# Binding an arginine-rich surface on a histidine kinase

An exposed protein surface lined with arginines is an awkward thing to bind. The side chains are long, flexible and well solvated, so a binder has to pay for any water it displaces. This site, on a histidine kinase from Acidobacteriota, combined such a surface with a tryptophan-bearing loop and an accessible strand edge.

The target sequence, possibly a single domain of the kinase: MIFQESQMRRIAVRSGRLESMWPKTLENVLSVYTHKLEGQSIKVEKIWEAETEIQALAGEIRQVFSNLIANSIDAMPRGGTLTLKVSKSHDWGNGNRRGVRVVVADTGSGIAPAQQSKLFEPFFTTKRDVGTGLGLWVSRSIVQKHEGFIRVRSNVRPGKSGTVFSVFSPESKPASVAA

The starting 65-residue minibinder: MTIEEILEYAEELKDRVLRKEFDVYDYVSLGPGEKVARKKIKGKFYLFYFDENGNLIDVEEIEDE

Predicted starting complex, target first:
């Protein structure tokens, strides 16, 4: 799916809110990590199969993806590939509600199965330094507040290691703010 | 794929999932009672997620195995 540059420019000129679109918002989050990505030799792959407006509080969405991207970078201290993908999707368990699937995938060390079940618990962390253990818990809380969900897949097998965070965000929200 | 095609594949997979005919995928994190089936459709791989009653709750396209 190809997004046309002319549509992005028209949206930016009209509203001055180009960063309210999923791909642009993710690129803005990525820009914070430019030096770290280069310093760790991490290749970034971007797959923008959809271009839709974010139907959630932009600051909270940036917090979610900043945390996910940071986790992936930390998993690749000697390099790898970070993949960001935006595509159309559905909430199959909730009336097939339309939305956007955002994938943050890395080729890092992976997360052992025993730890995967604990990732979203408050205060869970494998990092002793500044890690508070709240990042993924807060991230899931934010996504759930906006009626989405996060899934994780992770493999520790040599040659196939890596982690995929998959976030679903509904395309439309109710007229009330609570969506 | 269309929504109708996805739902047809989900119904086919539901019987296998309820009979516990799928291996556990240690790389897929599942909530309580959830099951998953992997299916190749038109050259692409998909994970179909089901609740404990066999109802479809999610579908994701994934990279090759």
């Amino acid at each position: 799916m190809i997004f046309q540059e002319s549509q992005m420019r028209r949206i930016a000129v009209r509203s001055g809110r180009l960063e309210s679109m999923w791909p642009k918002t993710l690129e803005n989050v990525l820009s914070v990590y430019t030096h770290k990505l280069e310093g760790q030799s991490i290749k970034v792959e971007k797959i923008w199969e959809a271009e839709t407006e974010i139907q959630a509080l932009a600051g909270e969405i940036r917090q979610v993806f900043s945390n996910l991207i940071a986790n992936s970078i930390d998993a690749m201290p000697r390099g790898g590939t970070l993949t960001l993908k935006v595509s159309k999707s559905h909430d199959w368990g909730n009336g097939n509600r339309r939305g956007v699937r955002v994938v943050v995938a890395d080729t890092g060390s992976g997360i052992a199965p025993a730890q995967q079940s604990k990732l979203f618990e408050p205060f869970f962390t494998t990092k002793r330094d500044v890690g508070t253990g709240l990042g993924l818990w807060v991230s899931r809380s934010i996504v759930q507040k906006h009626e989405g969900f996060i899934r994780v897949r992770s493999n520790v097998r040599p040659g196939k290691s890596g982690t995929v965070f998959s976030v679903f965000s509904p395309e439309s929200k109710p007229a009330s703010v609570a969506a | 794929m269309t929504i109708e095609e996805i739902l047809e594949y989900a119904e086919e997979l539901k019987d296998r999932v309820l009979r516990k005919e799928f291996d556990v995928y240690d790389y897929v994190s599942l909530g309580p009672g959830e099951k998953v089936a992997r299916k190749k459709i038109k050259g692409k791989f998909y994970l179909f997620y089901f609740d404990e009653n066999g109802n479809l709750i999610d579908v994701e396209e994934i990279e090759d195995e």

None of these binders was made or assayed, so all structures and binding effects here are predictions. A script chose the substitutions, and each variant was compared with its parent, the best design up to that point. Target residues are identified as such, and all others belong to the binder.

## V59F/I62K

Val59, on the binder's third strand, lay against target Trp92 and made a backbone hydrogen bond to target Arg101. Ile62, in the tail beyond that strand, rested on target Arg153.

Predicted affinity was far lower. The model could not place this variant with confidence, so there were no reliable contacts to inspect. Phenylalanine may have crowded the tryptophan, or lysine may have been repelled by the arginine.

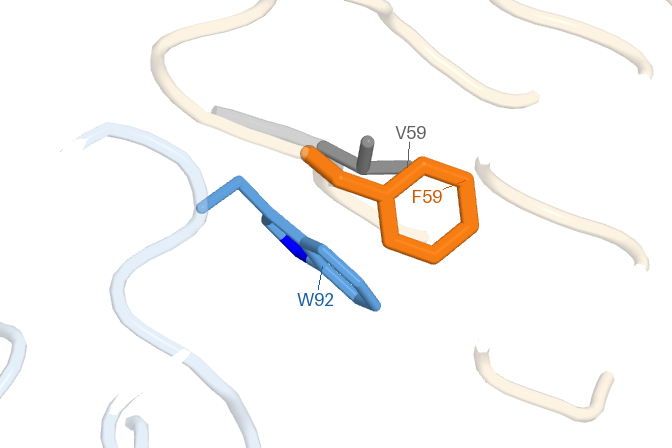
V59F beside target Trp92, with the variant laid onto the earlier design's pose (old side chain gray, new one orange, target residues blue). Only one of the repeated predictions is pictured each time, with dashes for its possible hydrogen bonds; only those that persist from model to model count as bonds in the text.

## Y49W/D58Q

Tyr49, on the second strand, leaned on target Arg151. Asp58, on the third, formed salt bridges with target Arg101 and Arg151 and packed against target Phe149 and Arg151.

This pair was much less likely to bind, by the model, and no dependable pose emerged. Glutamine can hydrogen-bond to arginine but cannot offset its charge, a plausible cost, though the bulkier tryptophan may also have contributed.

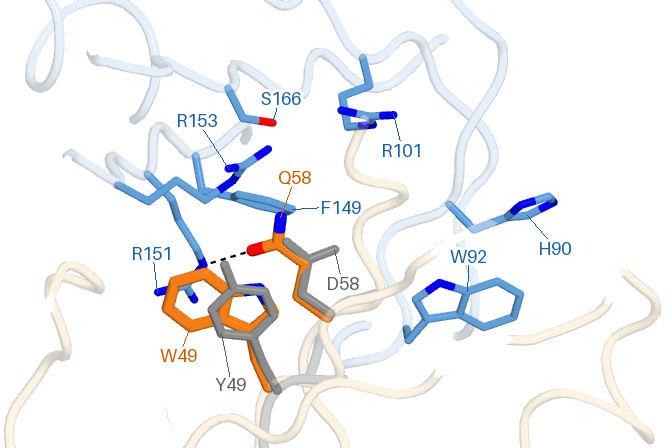
D58Q and Y49W with target residues including Arg101, Phe149 and Arg151.

## E60D/I62T

Glu60, on the third strand, bridged target Arg101 and Arg153 and hydrogen-bonded to target Ser166. Ile62 provided nonpolar contact with the second of those arginines.

The result was a large predicted loss, again with an uncertain binding mode. Aspartate kept the charge but was a methylene shorter, perhaps too short to reach the same partners. Threonine also reduced the nonpolar surface at position 62.

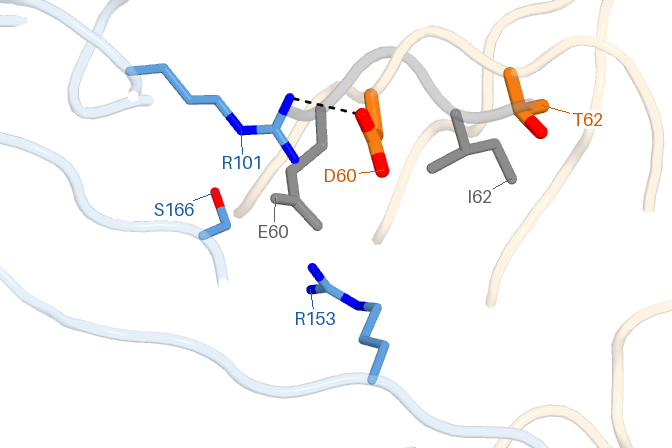
E60D and I62T near target Arg101, Arg153 and Ser166.

## V28G/L56Q

Val28, in the binder loop running along the target's strand edge, contacted target Arg153. Leu56, just before the third strand, sat against target Trp92.

These substitutions were predicted to destabilize the complex. Gln56 still met the tryptophan, but Gly28 only grazed target Gln116 and Ser117. Tyr27 lost its backbone pairing with target Ser154 and its contact with target Asn155, while Ser29 traded backbone pairing with target Val152 for a different hydrogen bond to that backbone. Flexible glycine probably loosened the loop, and glutamine may have suited the indole less well.

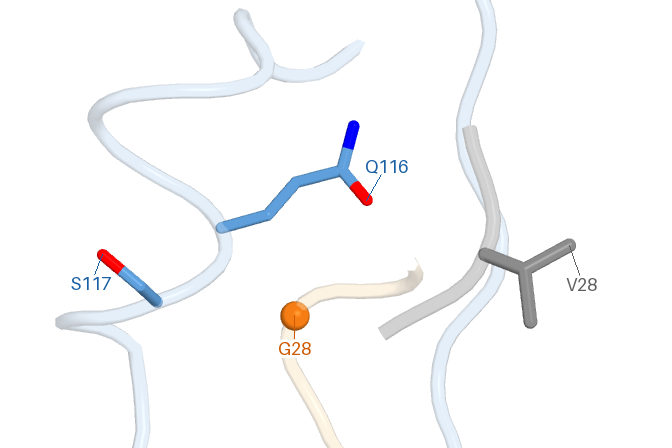
V28G near target Gln116 and Ser117, with the old binder laid onto the new pose.

## Y27D/L56F

Tyr27 paired its backbone with target Ser154 and touched target Asn155. Leu56 was part of the nonpolar patch around target Trp92.

Predicted affinity was higher, and this variant became the parent. Asp27 kept the tyrosine's contacts and added a salt bridge to target Arg157, while Phe56 packed on the tryptophan. Either the new charge pair or a broader aromatic surface against the indole could have accounted for the gain.

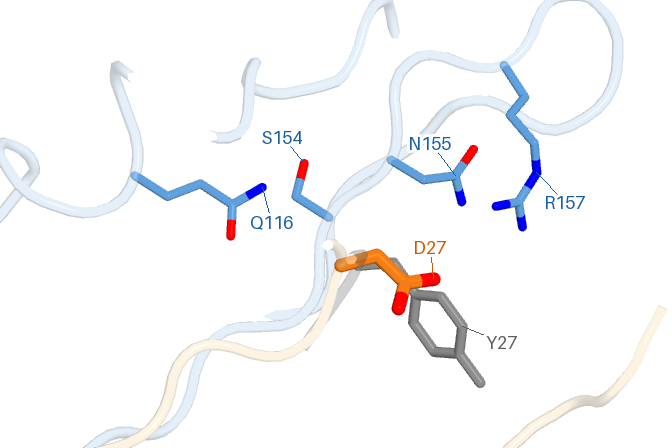
Y27D with target Gln116, Ser154, Asn155 and Arg157.

## E34P/I62A

Glu34, a loop residue, formed a salt bridge with target Arg151. Ile62 still lay on target Arg153.

The model made binding much less likely. Both new side chains hardly reached their arginines, although Leu47 moved against target Arg153. Ile3 lost target His90, Leu7 lost target Trp92, and Asp27 lost its backbone bond to target Ser154. Such scattered changes suggested a general loosening, possibly from the missing charge or from proline's constraint on the loop.

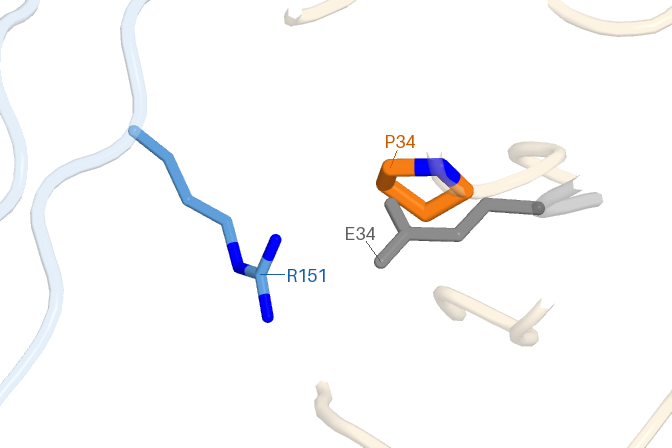
E34P beside target Arg151.

## D26M/D58M

In this parent, loop residue Asp26 only brushed target Pro113 and Gln116. Asp58 remained paired with target Arg101 and Arg151.

A large predicted loss followed. Met26 found no consistent partner, and Met58 kept only the contact with target Phe149. New backbone pairing between Ile57 and target Trp92, and packing of Glu60 on target Arg101, did not compensate. The lost salt bridges at position 58 were the likeliest cause.

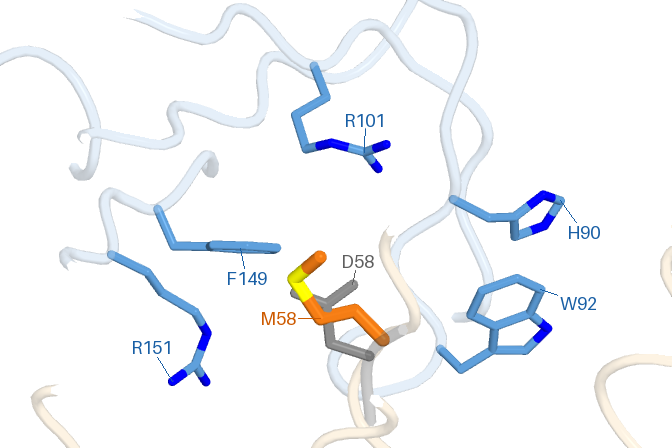
D58M among target His90, Trp92, Arg101, Phe149 and Arg151.

## Y49L/E61R

Tyr49 covered part of target Arg151, whereas Glu61, on the third strand, made only glancing contact with target Lys85 and Arg153.

Predicted affinity fell sharply, and the binder shifted position. Leu49 still touched its arginine. Arg61 formed a salt bridge with target Glu49 but also sat near the like charge of target Lys85. Ser29 took over the backbone pairing with target Ser154 from Asp27, and Val28 left target Arg153. Charge reversal on this basic surface may have pushed the loop out of register, though losing the aromatic ring could also have mattered.

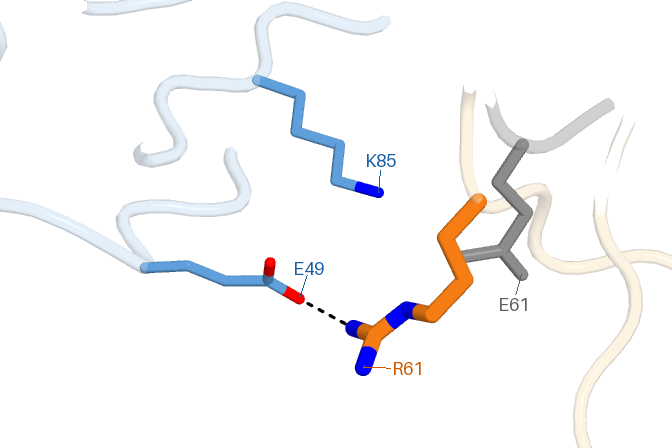
E61R with target Glu49 and Lys85.

## E60P/E65V

Glu60 engaged target Arg101, Arg153 and Ser166, while the C-terminal Glu65 had no persistent contact.

This combination was predicted to destabilize the complex severely. The pose moved, Pro60 scarcely touched target Arg101, and Val65 remained free. Position 60 was the more probable culprit, since proline removed both the carboxylate and a backbone NH from a strand.

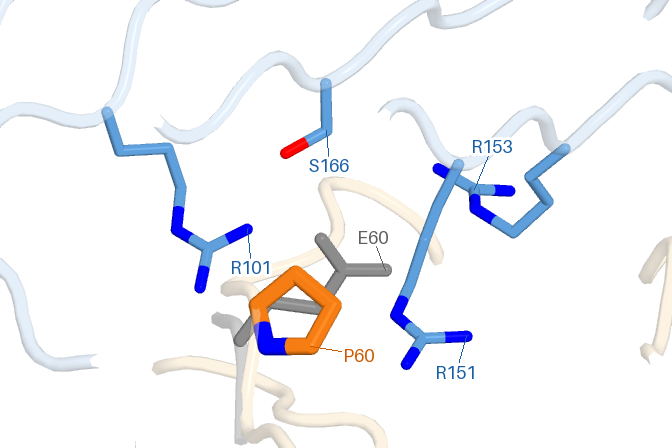
E60P with target Arg101, Arg151, Arg153 and Ser166.

## E34Q/I57D

Glu34 was paired with target Arg151. Ile57, on the third strand, lay against target Gly93 and hydrogen-bonded to it backbone to backbone.

Predicted affinity was much lower. Gln34 let go of the target, while Asp57 kept the backbone bond, lost the packing and picked up target Arg151. Glu61 also gained a salt bridge to target Lys85. Apparently, relocating an acid did not replace the original combination of charge pairing and nonpolar cover.

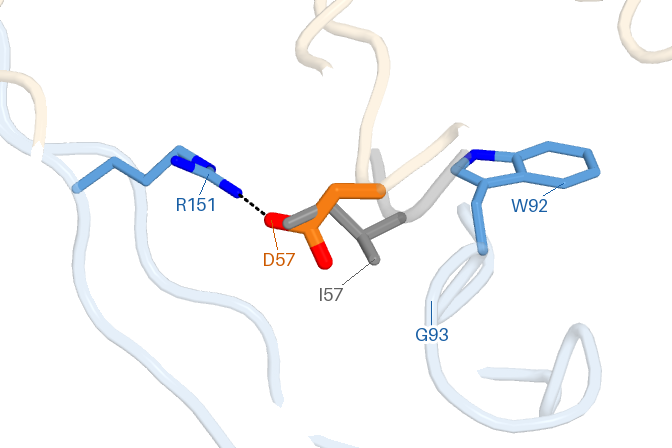
I57D near target Trp92, Gly93 and Arg151.

## V28Y/D58A

Val28 rested on target Arg153, and Asp58 linked target Arg101 and Arg151.

By the model, this variant was far less likely to bind, and its placement was unresolved. Alanine could supply none of the aspartate's polar interactions, and tyrosine may have been too large for the valine's space.

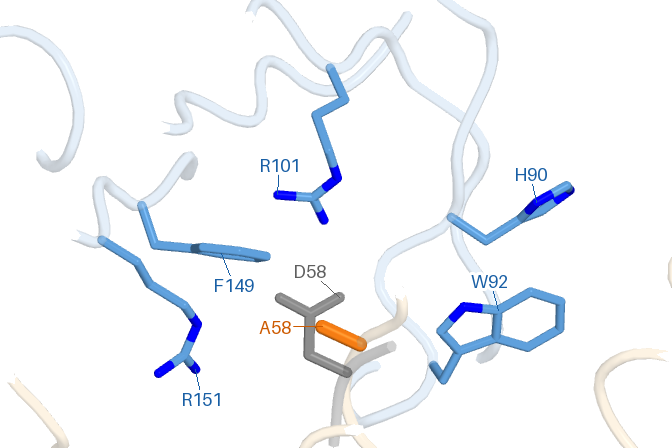
D58A with target residues including Arg101, Phe149 and Arg151.

## D58E/I62F

Asp58 sat against target Phe149 while pairing with target Arg101 and Arg151. Ile62 contacted target Arg153.

The predicted loss was large, and the pose changed. Glu58 held on to target Arg101 alone, and Phe62 had no stable partner. Asp27 and Val28 lost their hold on the target strand, with Ser29 and Tyr49 moving onto target Arg153. Charge alone seemed insufficient at position 58, although the phenylalanine could have driven the shift too.

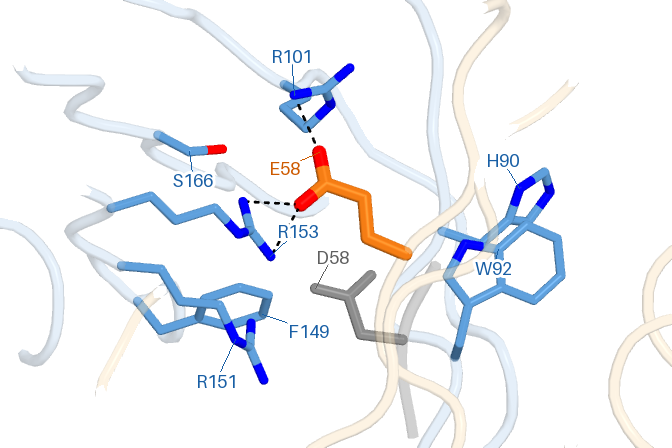
D58E with target residues including Arg101, Arg151 and Arg153.

## I3E/D27S

Ile3, on the first helix, touched target His90 and Trp92. Asp27 paired its backbone with target Ser154, contacted target Asn155 and formed a salt bridge with target Arg157.

The pair was predicted to stabilize the complex and was carried forward as the parent. Glu3 kept only the tryptophan contact, and Ser27 kept the backbone bond and packing without the salt bridge. That salt bridge was evidently dispensable, but the contacts at these positions did not explain the gain.

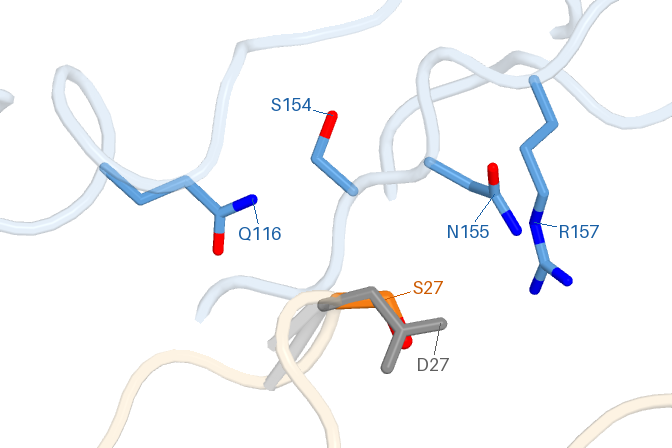
D27S with target Gln116, Ser154, Asn155 and Arg157.

## S27Q/E60Y

Ser27 lay along target Ser154 and Asn155, and Glu60 bonded to target Arg101, Arg153 and Ser166.

Predicted affinity dropped steeply. Gln27 preserved the serine's contacts, but Tyr60 merely packed on target Arg101. Asp26 also slipped off target Pro113, and Ser29 stopped packing on target Val152. An aromatic ring was probably a poor replacement for a carboxylate between arginines.

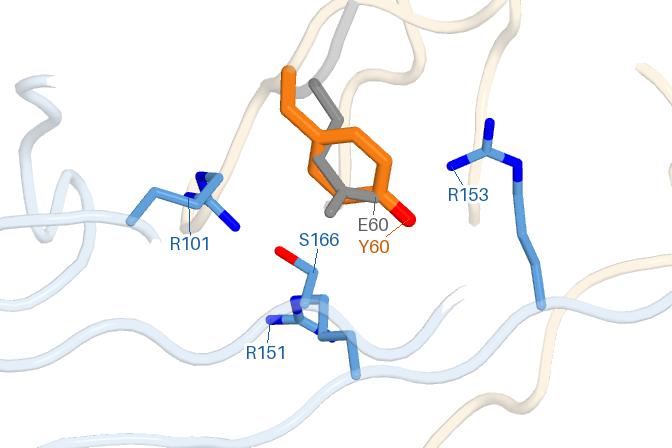
E60Y with target Arg101, Arg151, Arg153 and Ser166.

## S29I/D58Y

Ser29 packed on target Val152 and paired with its backbone. Asp58 countered the charges of target Arg101 and Arg151.

This was a predicted loss, though milder than with the other Asp58 variants. Ile29 kept its contacts and added target Gln116, while Asp26 lost target Pro113. Tyr58 gave up the salt bridges but hydrogen-bonded to target Ser89 and packed on target His90, Phe149 and Arg151. The extra packing from either substitution may have partly offset the missing charge.

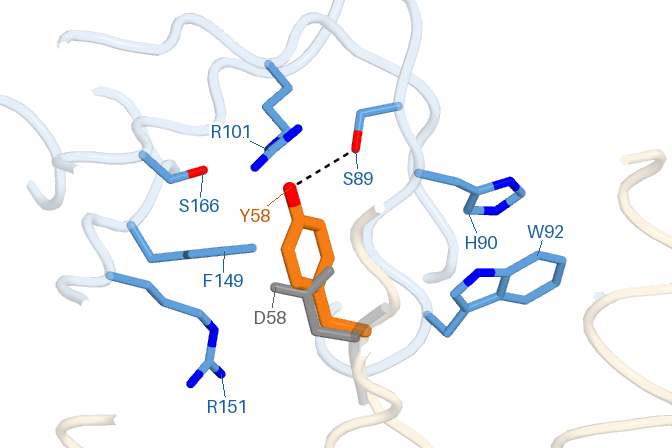
D58Y with target residues including Ser89, His90, Phe149 and Arg151.

## D26V/F56P

In this parent, Asp26 rested on target Pro113 and made a backbone hydrogen bond to target Gln116. Phe56 lay against target Trp92.

Binding became much less likely in the model. Val26 contacted target Asn155 instead, and Pro56 only skimmed target Trp92 and Gly93. Glu3 gained a hydrogen bond to target Asn96 and Leu47 reached target Arg153, but these probably could not make up for uncovering the tryptophan and displacing position 26.

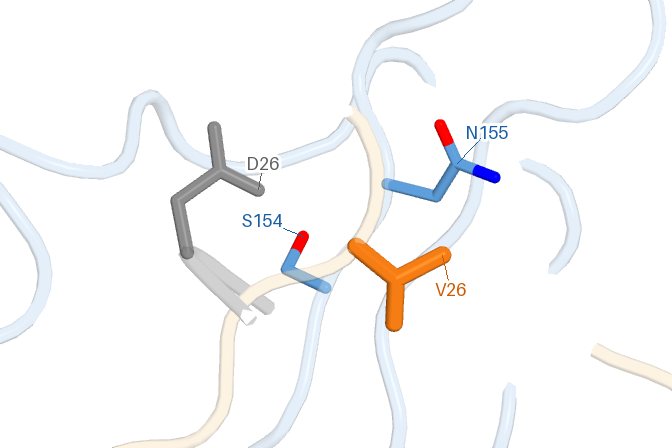
D26V near target Ser154 and Asn155, with the old binder laid onto the new pose.

## L47I/I62M

Leu47, on the second strand, was at the fringe of target Arg153, while Ile62 packed against it.

Predicted affinity was essentially unchanged, and the parent was retained. Ile47 made no lasting contact and Met62 only a faint one, while Glu61 gained a backbone hydrogen bond to target Arg153. Close packing at position 62 therefore looked negotiable, hinting that the earlier losses involving it owed much to the accompanying substitutions.

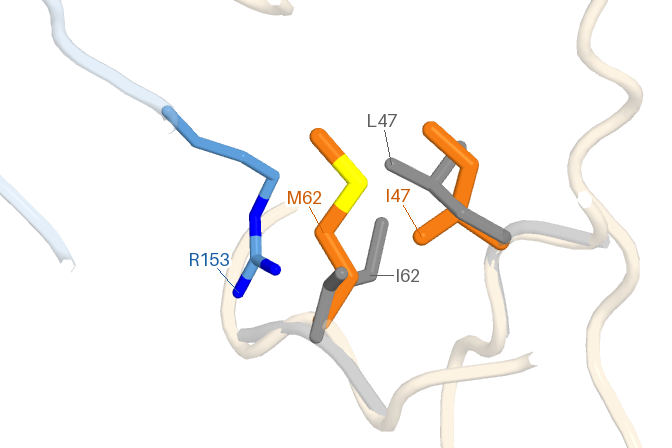
I62M and L47I around target Arg153.

## S27R/V59E

Ser27 held its place along target Ser154 and Asn155, and Val59 packed on target Trp92.

Predicted affinity was lower. Arg27 kept the serine's contacts, whereas Glu59 made a backbone hydrogen bond to target Arg101 but left the tryptophan. Ile57 gained backbone pairing with target Trp92, while Asp26 and Ser29 lost their packing. Reduced nonpolar cover of the indole, or added positive charge near a basic surface, could have been responsible.

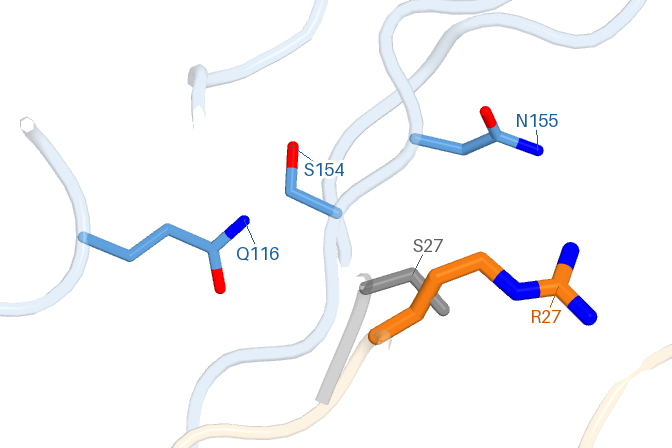
S27R with target Gln116, Ser154 and Asn155.

## The resulting design

The best design came from Y27D/L56F followed by I3E/D27S, a net change of I3E/Y27S/L56F. It had higher predicted affinity than the start and a confidently modelled interface.

Its sequence: MTEEEILEYAEELKDRVLRKEFDVYDSVSLGPGEKVARKKIKGKFYLFYFDENGNFIDVEEIEDE

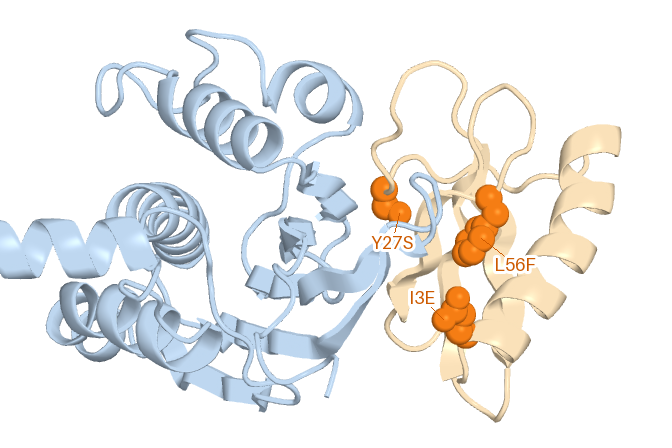
The final complex, with the target pale blue, the binder pale orange and the side chains that differ from the start as orange spheres.

## What this target wants from a binder

The predictions favored precisely placed acids facing target Arg101, Arg151 and Arg153: aspartate at binder position 58 and glutamate at 60 and 34. Every variant replacing one of them fared worse, even when the charge was conserved. Substitutions always came in pairs, however, so individual contributions remained inferences.

Around target Trp92 and Gly93, the model favored nonpolar cover from Ile6, Leu7, Phe56, Ile57 and Val59, with glutamate accepted at position 3. Along the target's strand edge, it favored backbone pairing from positions 27 and 29, with serine at both, Asp26 beside them and Val28 against target Arg153. Tyr49 stayed on target Arg151, and position 62 tolerated isoleucine or methionine.

The predictions argued against prolines at interface positions, added positive charge, and glycine or a bulky ring at position 28. New salt bridges were no guarantee of a predicted gain when they came at the expense of existing packing or backbone pairing.